User: The target is polyamine aminopropyltransferase from Silvanigrellaceae, or possibly one domain of it.

Target sequence: MFVNKPKSNIWMTEYLSPSEIYRSLVSEVIYQGKSLFQNISIVKLLNDSKALYLDNQLQSTTADEFIYHETIVHIPFILNKNPESILIIGAGEGATAREALKWKTVKEITLIEIDKDVIDFCAKYLPEMSLNSYKDPRVKIEICDARVFLENTTKKFDVIICDLCDQNLDKNQIINIDFLKKCKNILNENGNICIQSGEMPFQKNISFSNYIQMLKTEFNTVKIFTAWIPSFCRNWSFVLLHNKKDKSILIEEIKNIIVEKIDKELLYINDQTILGVLNPPKYIQDFEK

Starting minibinder sequence: SEQVIYVIDISGEDFTDPDEEKEFTVTDEDGKTWTLTMKVKFINMLQAGQNLSIDAKSGDDELTLWLTVANGRLFASTLPLTEEDKEELAAQ

Backbone model:
Amino acid sequence: MFVNKPKSNIWMTEYLSPSEIYRSLVSEVIYQGKSLFQNISIVKLLNDSKALYLDNQLQSTTADEFIYHETIVHIPFILNKNPESILIIGAGEGATAREALKWKTVKEITLIEIDKDVIDFCAKYLPEMSLNSYKDPRVKIEICDARVFLENTTKKFDVIICDLCDQNLDKNQIINIDFLKKCKNILNENGNICIQSGEMPFQKNISFSNYIQMLKTEFNTVKIFTAWIPSFCRNWSFVLLHNKKDKSILIEEIKNIIVEKIDKELLYINDQTILGVLNPPKYIQDFEK
Amino acid sequence: SEQVIYVIDISGEDFTDPDEEKEFTVTDEDGKTWTLTMKVKFINMLQAGQNLSIDAKSGDDELTLWLTVANGRLFASTLPLTEEDKEELAAQ
């Protein structure tokens, strides 16, 4: 079973719910510190993957992060068809920018992160996540509150990715009606927004239903899609928002976009995977109604 | 079953070398002694508020203990600690 077990017998413990705990054996502590905003832990796990934790919440592991980051980036990009100007809110570990940079059409990426330490320490201790995306001349990093950026920006974007840390839907949220209106006002024609929206509930969930209904007050199309992220032990939700006419996209069109516009081979998304992602189970579709 | 929370005074310990190993012991109701062995860096993680658990040893036997640190004391619980539990322990 085990070839070599590290001498450490310490486990990162994550409370997934009041009744569910997940533990991951720590083989090495790469970094532990506190920024002005949060605790930051970077550890190596038994399977040699590295994991980023912010305030005791797992954000990513190098083993399966491609599932998350390909989903949040390439789904909205493919549906935009020709993304050139990109806004990324959050995602200071650089993987979202890394995935966006795979597109030949991308001319500029604006990345907004409030916590400079997340950027600096991920660049230093998790370089495999960003793969130098921070240094690409198309990437412009702004260290600021996203709400301040949205208030003051004169730029417009083809795709806005909201990759903020997990939100408690029962509390005051950063993503509220004012935030959504400001994002809507800075979208180019045919632009869209993709928001990571936390664990996908199974059925009737008033907080998630209220969240979806709030999104529908500002956008004609609110589309839920999910990805199973093994390290999260959860089906994870993403919500696509836009105001253009909702049209079916043909599989041949998807194939052509991927072949012609994406410079790198993807690990998770292709023309077949996206069909599953865009056609979630009925109980998920029911949250859209 | 019933939660047991062991309390270990660590206020006199030297935590300046993160790679140094510390060894602590707790004794259960049957008189069995369990050893908790961890590097200082993990105590520092606990002090920063990280949620950790440990496999404590007694001979060939293992016992999972969920950890928190407050006020110079290491708390080791036989059941997972909620945030409410940690707040109550810190208030002691």
């Amino acid at each position: 079973m085990f070839v070599n077990k590290p001498k450490s017998n310490i486990w990162m413990t994550e409370y997934l719910s009041p009744s569910e705990i997940y533990r991951s054996l720590v083989s090495e502590v790469i970094y532990q510190g506190k920024s002005l905003f949060q605790n930051i832990s970077i550890v190596k796990l038994l399977n040699d993957s590295k994991a980023l934790y912010l305030d005791n919440q797992l954000q990513s592991t190098t083993a399966d992060e491609f599932i998350y980051h390909e989903t949040i980036v390439h789904i909205p990009f493919i549906l935009n068809k020709n993304p050139e100007s990109i806004l990324i809110i959050g995602a200071g570990e650089g993987a979202t920018a890394r995935e966006a940079l795979k597109w030949k059409t991308v001319k500029e990426i604006t990345l907004i992160e409030i916590d400079k330490d997340v950027i600096d320490f991920c660049a230093k201790y998790l370089p495999e996540m960003s793969l130098n995306s921070y240094k690409d001349p198309r990437v412009k990093i702004e260290i600021c509150d996203a709400r301040v950026f949205l208030e003051n920006t004169t730029k417009k974007f083809d795709v806005i990715i909201c990759d903020l840390c997990d939100q408690n839907l029962d509390k005051n949220q950063i993503i509220n009606i004012d935030f959504l209106k400001k994002c809507k006002n800075i979208l180019n024609e045919n632009g869209n927004i993709c928001i990571q929206s936390g664990e996908m509930p199974f059925q009737k969930n008033i907080s998630f239903s209220n969240y979806i209904q709030m999104l529908k007050t500002e956008f004609n199309t609110v589309k839920i899609f999910t990805a199973w992220i093994p390290s999260f032990c959860r089906n994870w939700s993403f919500v696509l928002l836009h105001n253009k006419k909702d049209k079916s996209i043909l599989i041949e069109e998807i194939k052509n976009i991927i072949v012609e516009k994406i410079d790198k081979e993807l690990l998770y998304i292709n023309d077949q995977t996206i069909l599953g992602v865009l056609n979630p189970p009925k109980y998920i579709q029911d949250f859209e109604k | 079953s019933e939660q047991v929370i062991y309390v270990i005074d660590i206020s006199g310990e030297d935590f300046t070398d993160p790679d140094e190993e510390k060894e602590f012991t707790v004794t259960d109701e049957d008189g069995k002694t369990w050893t908790l062995t961890m590097k200082v860096k993990f105590i520092n993680m606990l002090q920063a508020g990280q949620n950790l658990s440990i496999d404590a040893k007694s001979g060939d036997d293992e016992l999972t203990l969920w950890l928190t640190v407050a006020n110079g004391r290491l708390f080791a619980s036989t059941l997972p600690l909620t945030e409410e539990d940690k707040e109550e322990l810190a208030a002691q």

Advisor: The structures and binding effects discussed here are computed, not measured, and may be mistaken.

User: What happens if the binder has phenylalanine in place of Lys41 and histidine in place of Leu52?

Advisor: Predicted binding is far weaker, so the starting design remains the template, the sequence on which variants are built. Lys41 rests against target Val29, and Leu52 against target Ile10 and Met12. The variant cannot be placed reliably on the target. Polar histidine may suit that greasy pair poorly, but either mutation could be responsible.

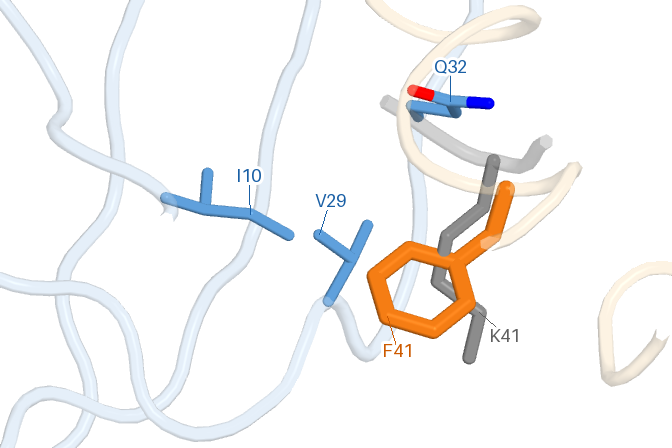
Phenylalanine in place of Lys41 is shown with target Ile10, Val29 and Gln32, with the old side chain gray, the new one orange and target residues blue. In every panel, a dashed line is a polar contact in that particular model; the description keeps to bonds found in a majority of the models.

User: What about tryptophan in place of Phe42 and arginine in place of Leu81?

Advisor: This pair is predicted to diminish binding and is dropped. Tryptophan keeps phenylalanine's contacts with target Ile10, Val26 and Val29 and adds Glu28, while position 81 retains its backbone hydrogen bond to target Tyr15. The contacts do not explain the decline.

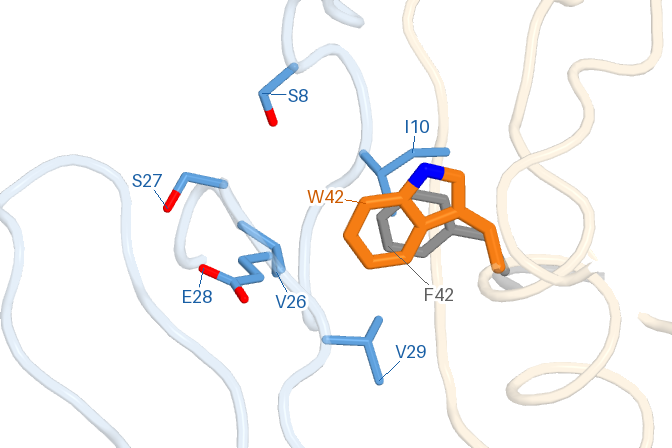
Tryptophan in place of Phe42 appears with target Ile10, Val26, Glu28 and Val29.

User: And threonine in place of Ile54, with isoleucine in place of Thr64?

Advisor: The variant is predicted to be roughly neutral, and the template stays. Ile54 lies against target Asn9 and Ile10, whereas threonine hydrogen-bonds to the Asn9 backbone. On another binder strand, Thr64 only grazes target Arg23, while isoleucine settles against it. The new interactions may offset the lost packing.

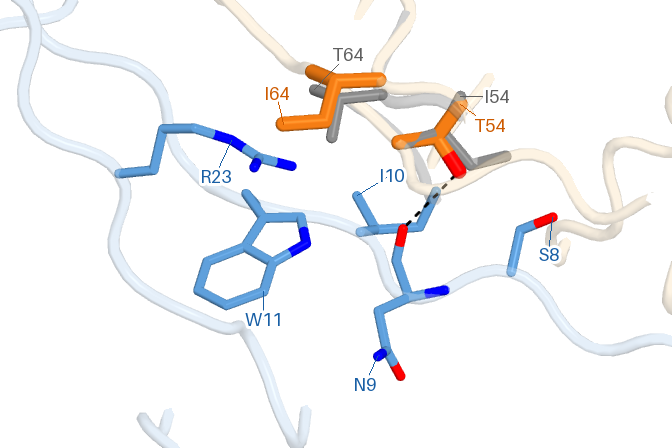
Threonine in place of Ile54 and isoleucine in place of Thr64 are shown with target Asn9, Ile10 and Arg23.

User: How about histidine in place of Asp55, glutamine in place of Thr64 and glutamate in place of Leu81?

Advisor: They are predicted to be strongly deleterious and are not kept. Asp55 pairs its backbone with that of target Asn9, hydrogen-bonds to Trp11 and forms a salt bridge with Arg23. Thr64 brushes the same arginine, and Leu81 bonds through its backbone to target Tyr15. Losing aspartate's negative charge is a plausible cause, though there is no dependable model of the variant complex.

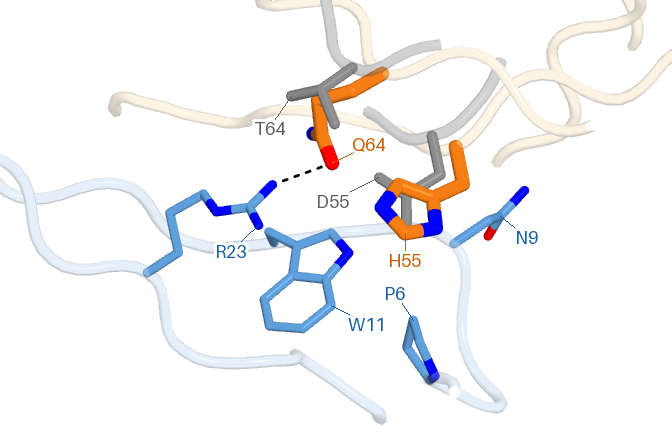
Histidine in place of Asp55 and glutamine in place of Thr64 appear with target Asn9, Trp11 and Arg23.

User: What comes of histidine in place of Phe42 and methionine in place of Lys86?

Advisor: Predicted binding is stronger, and this variant becomes the template. Histidine, in the binder's first helix, still meets target Ile10 but gives up Val26 and Val29. Position 86, in the second helix, has no lasting target contact before or after. Elsewhere, binder Glu62 gains a salt bridge to target Lys5, which may contribute, but neither mutation can be credited alone.

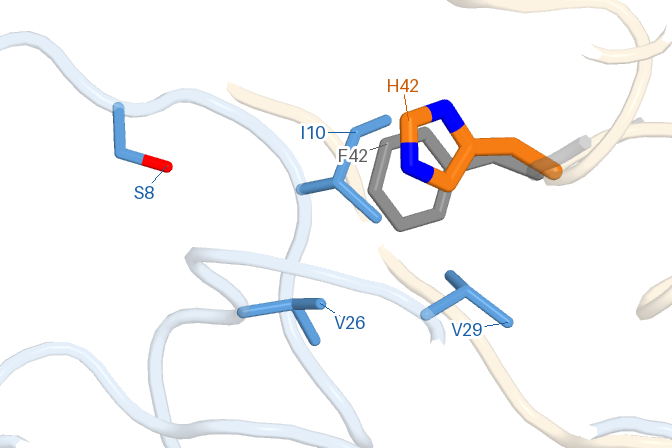
Histidine in place of Phe42 is shown with target Ile10, Val26 and Val29.

User: What about glutamate in place of Met38, arginine in place of Met45 and phenylalanine in place of Leu81?

Advisor: This combination is predicted to diminish binding sharply, leaving the template as it is. Met38 skims target Ile10, Met45 nestles against target Met12, Val29 and Gln32, and Leu81 makes its backbone bond to target Tyr15. The variant's binding position is uncertain, but two new charges probably fit this largely hydrophobic surface poorly.

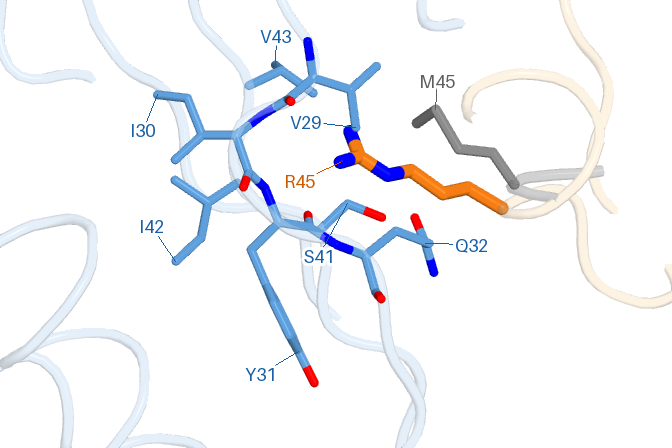
Arginine in place of Met45 is overlaid on the template's pose, with target Val29, Tyr31 and Gln32.

User: And glutamine in place of Met45, histidine in place of Ala48 and leucine in place of Glu83?

Advisor: Predicted binding is much weaker, so these are set aside. In the template, Ala48 sits against target Gln32 and bonds through its backbone to Asn39, while Glu83 makes no consistent contact. No reliable complex emerges for the variant. Glutamine may be too polar for methionine's place by target Met12 and Val29, or histidine too bulky for alanine's.

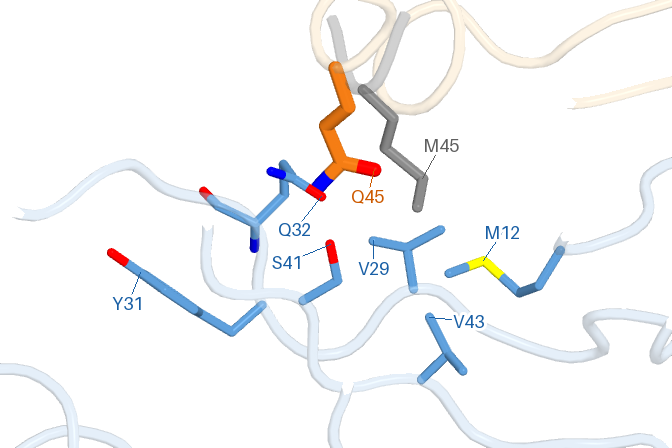
Glutamine in place of Met45 is overlaid on the template's pose, with target Met12, Val29 and Gln32.

User: How does the binder fare with asparagine in place of Tyr6 and phenylalanine in place of Thr68?

Advisor: The pair is predicted to boost binding, and both join the template. Neither strand position touches the target consistently, before or after. Binder Glu62 loses its salt bridge to target Lys5, and binder Pro80 and Leu81 lose their contacts with target Tyr15. The contacts therefore do not account for the gain, which might instead come from the binder's own fold.

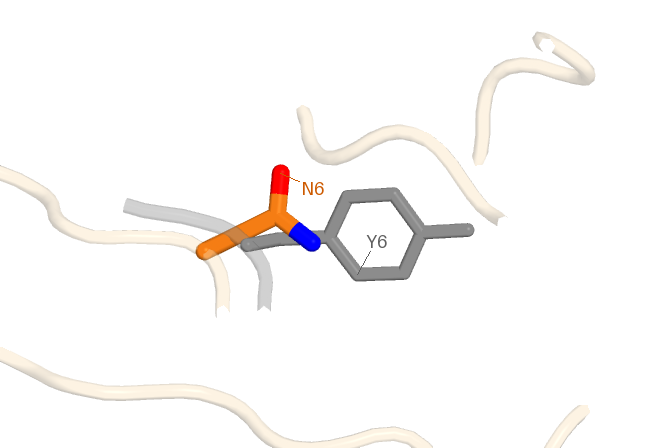
Asparagine in place of Tyr6 is shown, with no target residue near enough to draw.

User: What about tryptophan in place of Ser53, methionine in place of Ile54 and tyrosine in place of Trp66?

Advisor: This variant is predicted to be highly deleterious and is discarded. Ser53 pairs backbone to backbone with target Trp11 and hydrogen-bonds to Thr13 and Arg23. Ile54 covers target Asn9 and Ile10, and Trp66 leans on target Thr13, Ile21 and Arg23. The new contacts cannot be trusted, but swapping serine's small hydroxyl group for a large ring could remove hydrogen bonds and crowd the paired strands.

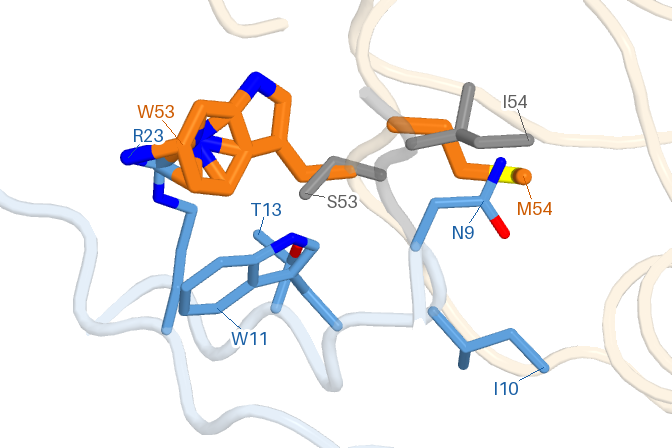
Tryptophan in place of Ser53 and methionine in place of Ile54 appear with target Ile10, Trp11, Thr13 and Arg23.

User: And serine in place of Lys41, with leucine in place of both Asn44 and Met45?

Advisor: These first-helix mutations are predicted to be beneficial, and all are carried forward. Binder position 41 still meets target Val29, and position 44 still only grazes Gln32. Leu45 keeps methionine's contacts with target Val29 and Gln32 but not Met12. Binder Leu81 regains its bond to target Tyr15, while binder Thr37 and Asn51 lose contact with target Asn9 and Asn56, respectively. Leucine may supply hydrophobic packing with less flexibility than methionine, though its effect is not isolated.

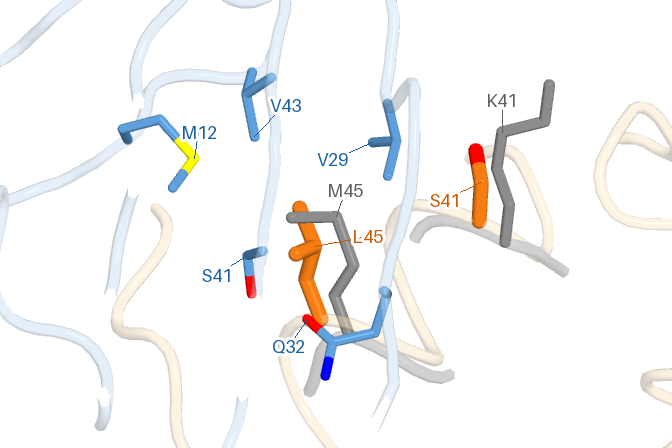
Leucine in place of Met45 and serine in place of Lys41 are shown with target Met12, Val29 and Gln32.

User: What happens with proline in place of Asp55 and aspartate in place of Leu81?

Advisor: Predicted binding is far weaker, and the template stands. The variant has no convincing bound arrangement. Proline lacks both a backbone amide hydrogen and a charge, so it likely disrupts aspartate's bonds to target Asn9, Trp11 and Arg23. A charge at position 81, whose backbone holds target Tyr15 in the template, could also matter.

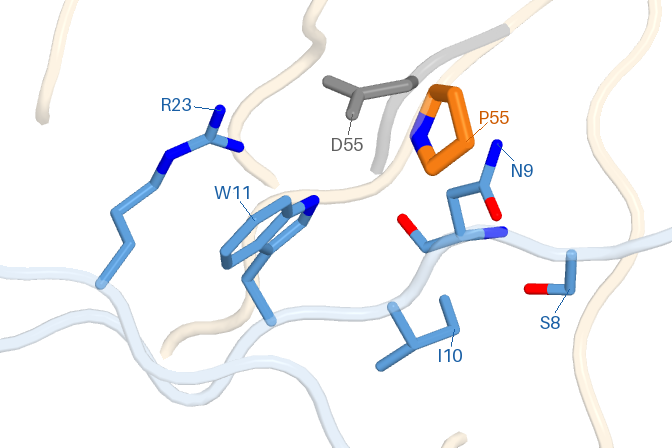
Proline in place of Asp55 is overlaid on the template's pose, with target Asn9, Trp11 and Arg23.

User: How about arginine in place of Met38, serine in place of Gly49 and valine in place of Ile54?

Advisor: Together they are predicted to diminish binding greatly, and none is retained. Met38 and Ile54 both press on target Ile10, and the Gly49 backbone bonds to target Asn56. Where the variant sits is unclear. Arginine's charge and valine's shorter reach may spoil the packing around Ile10, or the binder loop may need glycine's flexibility.

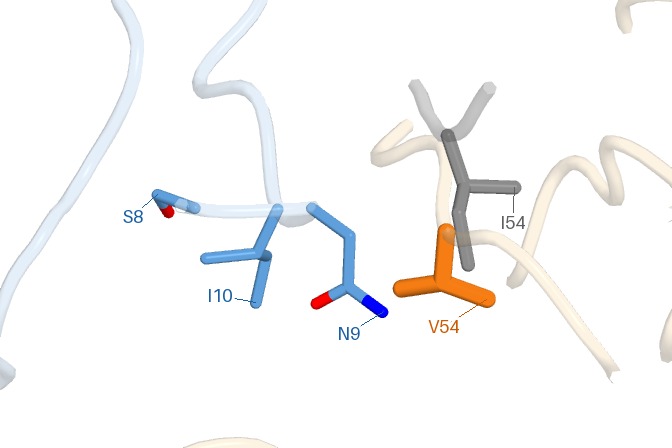
Valine in place of Ile54 appears with target Ser8, Asn9 and Ile10.

User: And threonine in place of His42, glutamate in place of Gln50 and tyrosine in place of Asp55?

Advisor: The set is predicted to be severely deleterious, so the template is unchanged. His42 touches target Ile10, and Gln50 lies against target Met12, Tyr53 and Asn56. No trustworthy structure shows what replaces these contacts. Tyrosine cannot reproduce aspartate's salt bridge to target Arg23, and partly burying glutamate may add a cost.

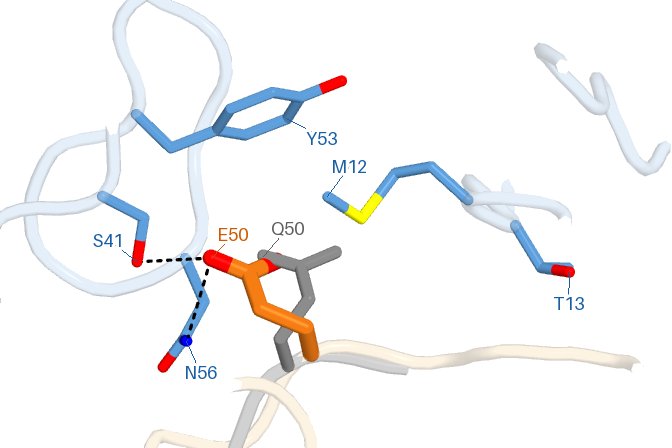
Glutamate in place of Gln50 is shown with target Met12, Tyr53 and Asn56.

User: What about methionine in place of Thr37, with tryptophan in place of both binder Ser41 and Pro80?

Advisor: Predicted binding is much weaker, and the variant is not adopted. Position 37, previously without lasting contact, now brushes target Asn9 and Ile10. Trp41 reaches beyond target Val29 to Tyr31 and Gln32, and Trp80 beyond target Ile21 to Tyr15, Pro18 and Ser19. However, binder Met38 loses its hold on target Ile10, suggesting that the added bulk disturbs the existing fit.

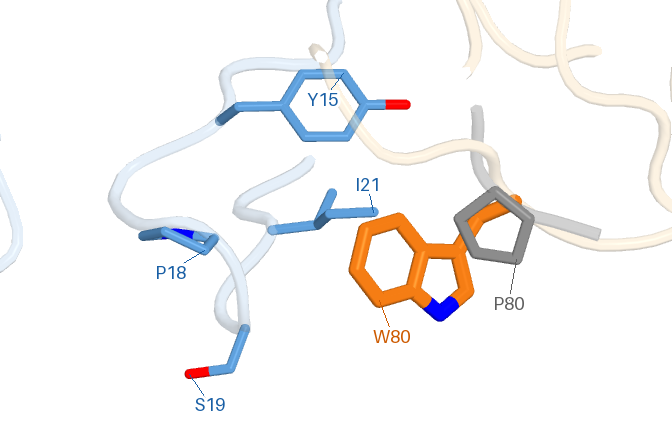
Tryptophan in place of Pro80 appears with target Tyr15, Pro18, Ser19 and Ile21.

User: Which design comes out best overall?

Advisor: The current template does, with predicted binding far stronger than at the start and a confidently modelled interface. Its new residues are Asn6, Ser41, His42, Leu44, Leu45, Phe68 and Met86.

Final sequence: SEQVINVIDISGEDFTDPDEEKEFTVTDEDGKTWTLTMKVSHILLLQAGQNLSIDAKSGDDELTLWLFVANGRLFASTLPLTEEDMEELAAQ

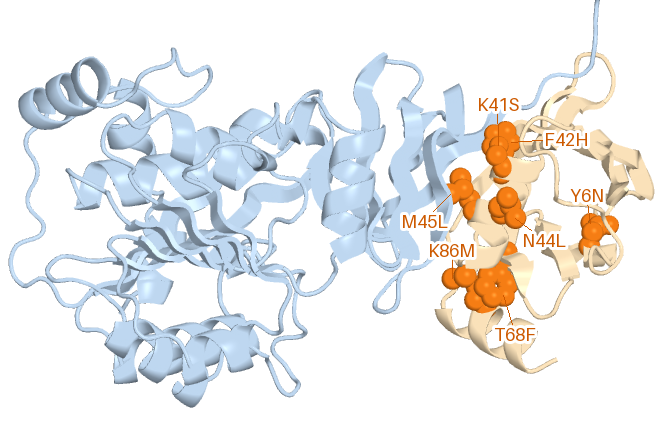
The whole final complex shows the target in pale blue and the binder in pale orange, with side chains that differ from the start as orange spheres.

User: What does this target want from a binder?

Advisor: The predictions favor a binder strand paired with the target strand running from Asn9 to Thr13. Hydrophobic binder Leu52 and Ile54 cover target Ile10, helped by binder Met38 and His42. Small, polar Ser53 and acidic Asp55 engage target Trp11, Thr13 and Arg23, with the binder's aromatic Trp66 alongside.

In the helix, the favored design sets small Ser41 and nonpolar Leu45 against target Val29. Compact Ala48 and Gly49 offer backbone bonds to target Asn39 and Asn56, followed by uncharged, polar Gln50 and Asn51. Binder Pro80 and Leu81 meet target Ile21 and Tyr15, respectively.

The predictions disfavor variants that replace Asp55, put charges at 38 or 45, make 45 or 52 polar, or introduce tryptophan at 41, 42, 53 or 80. These mutations all come in combinations, so each individual preference remains an inference.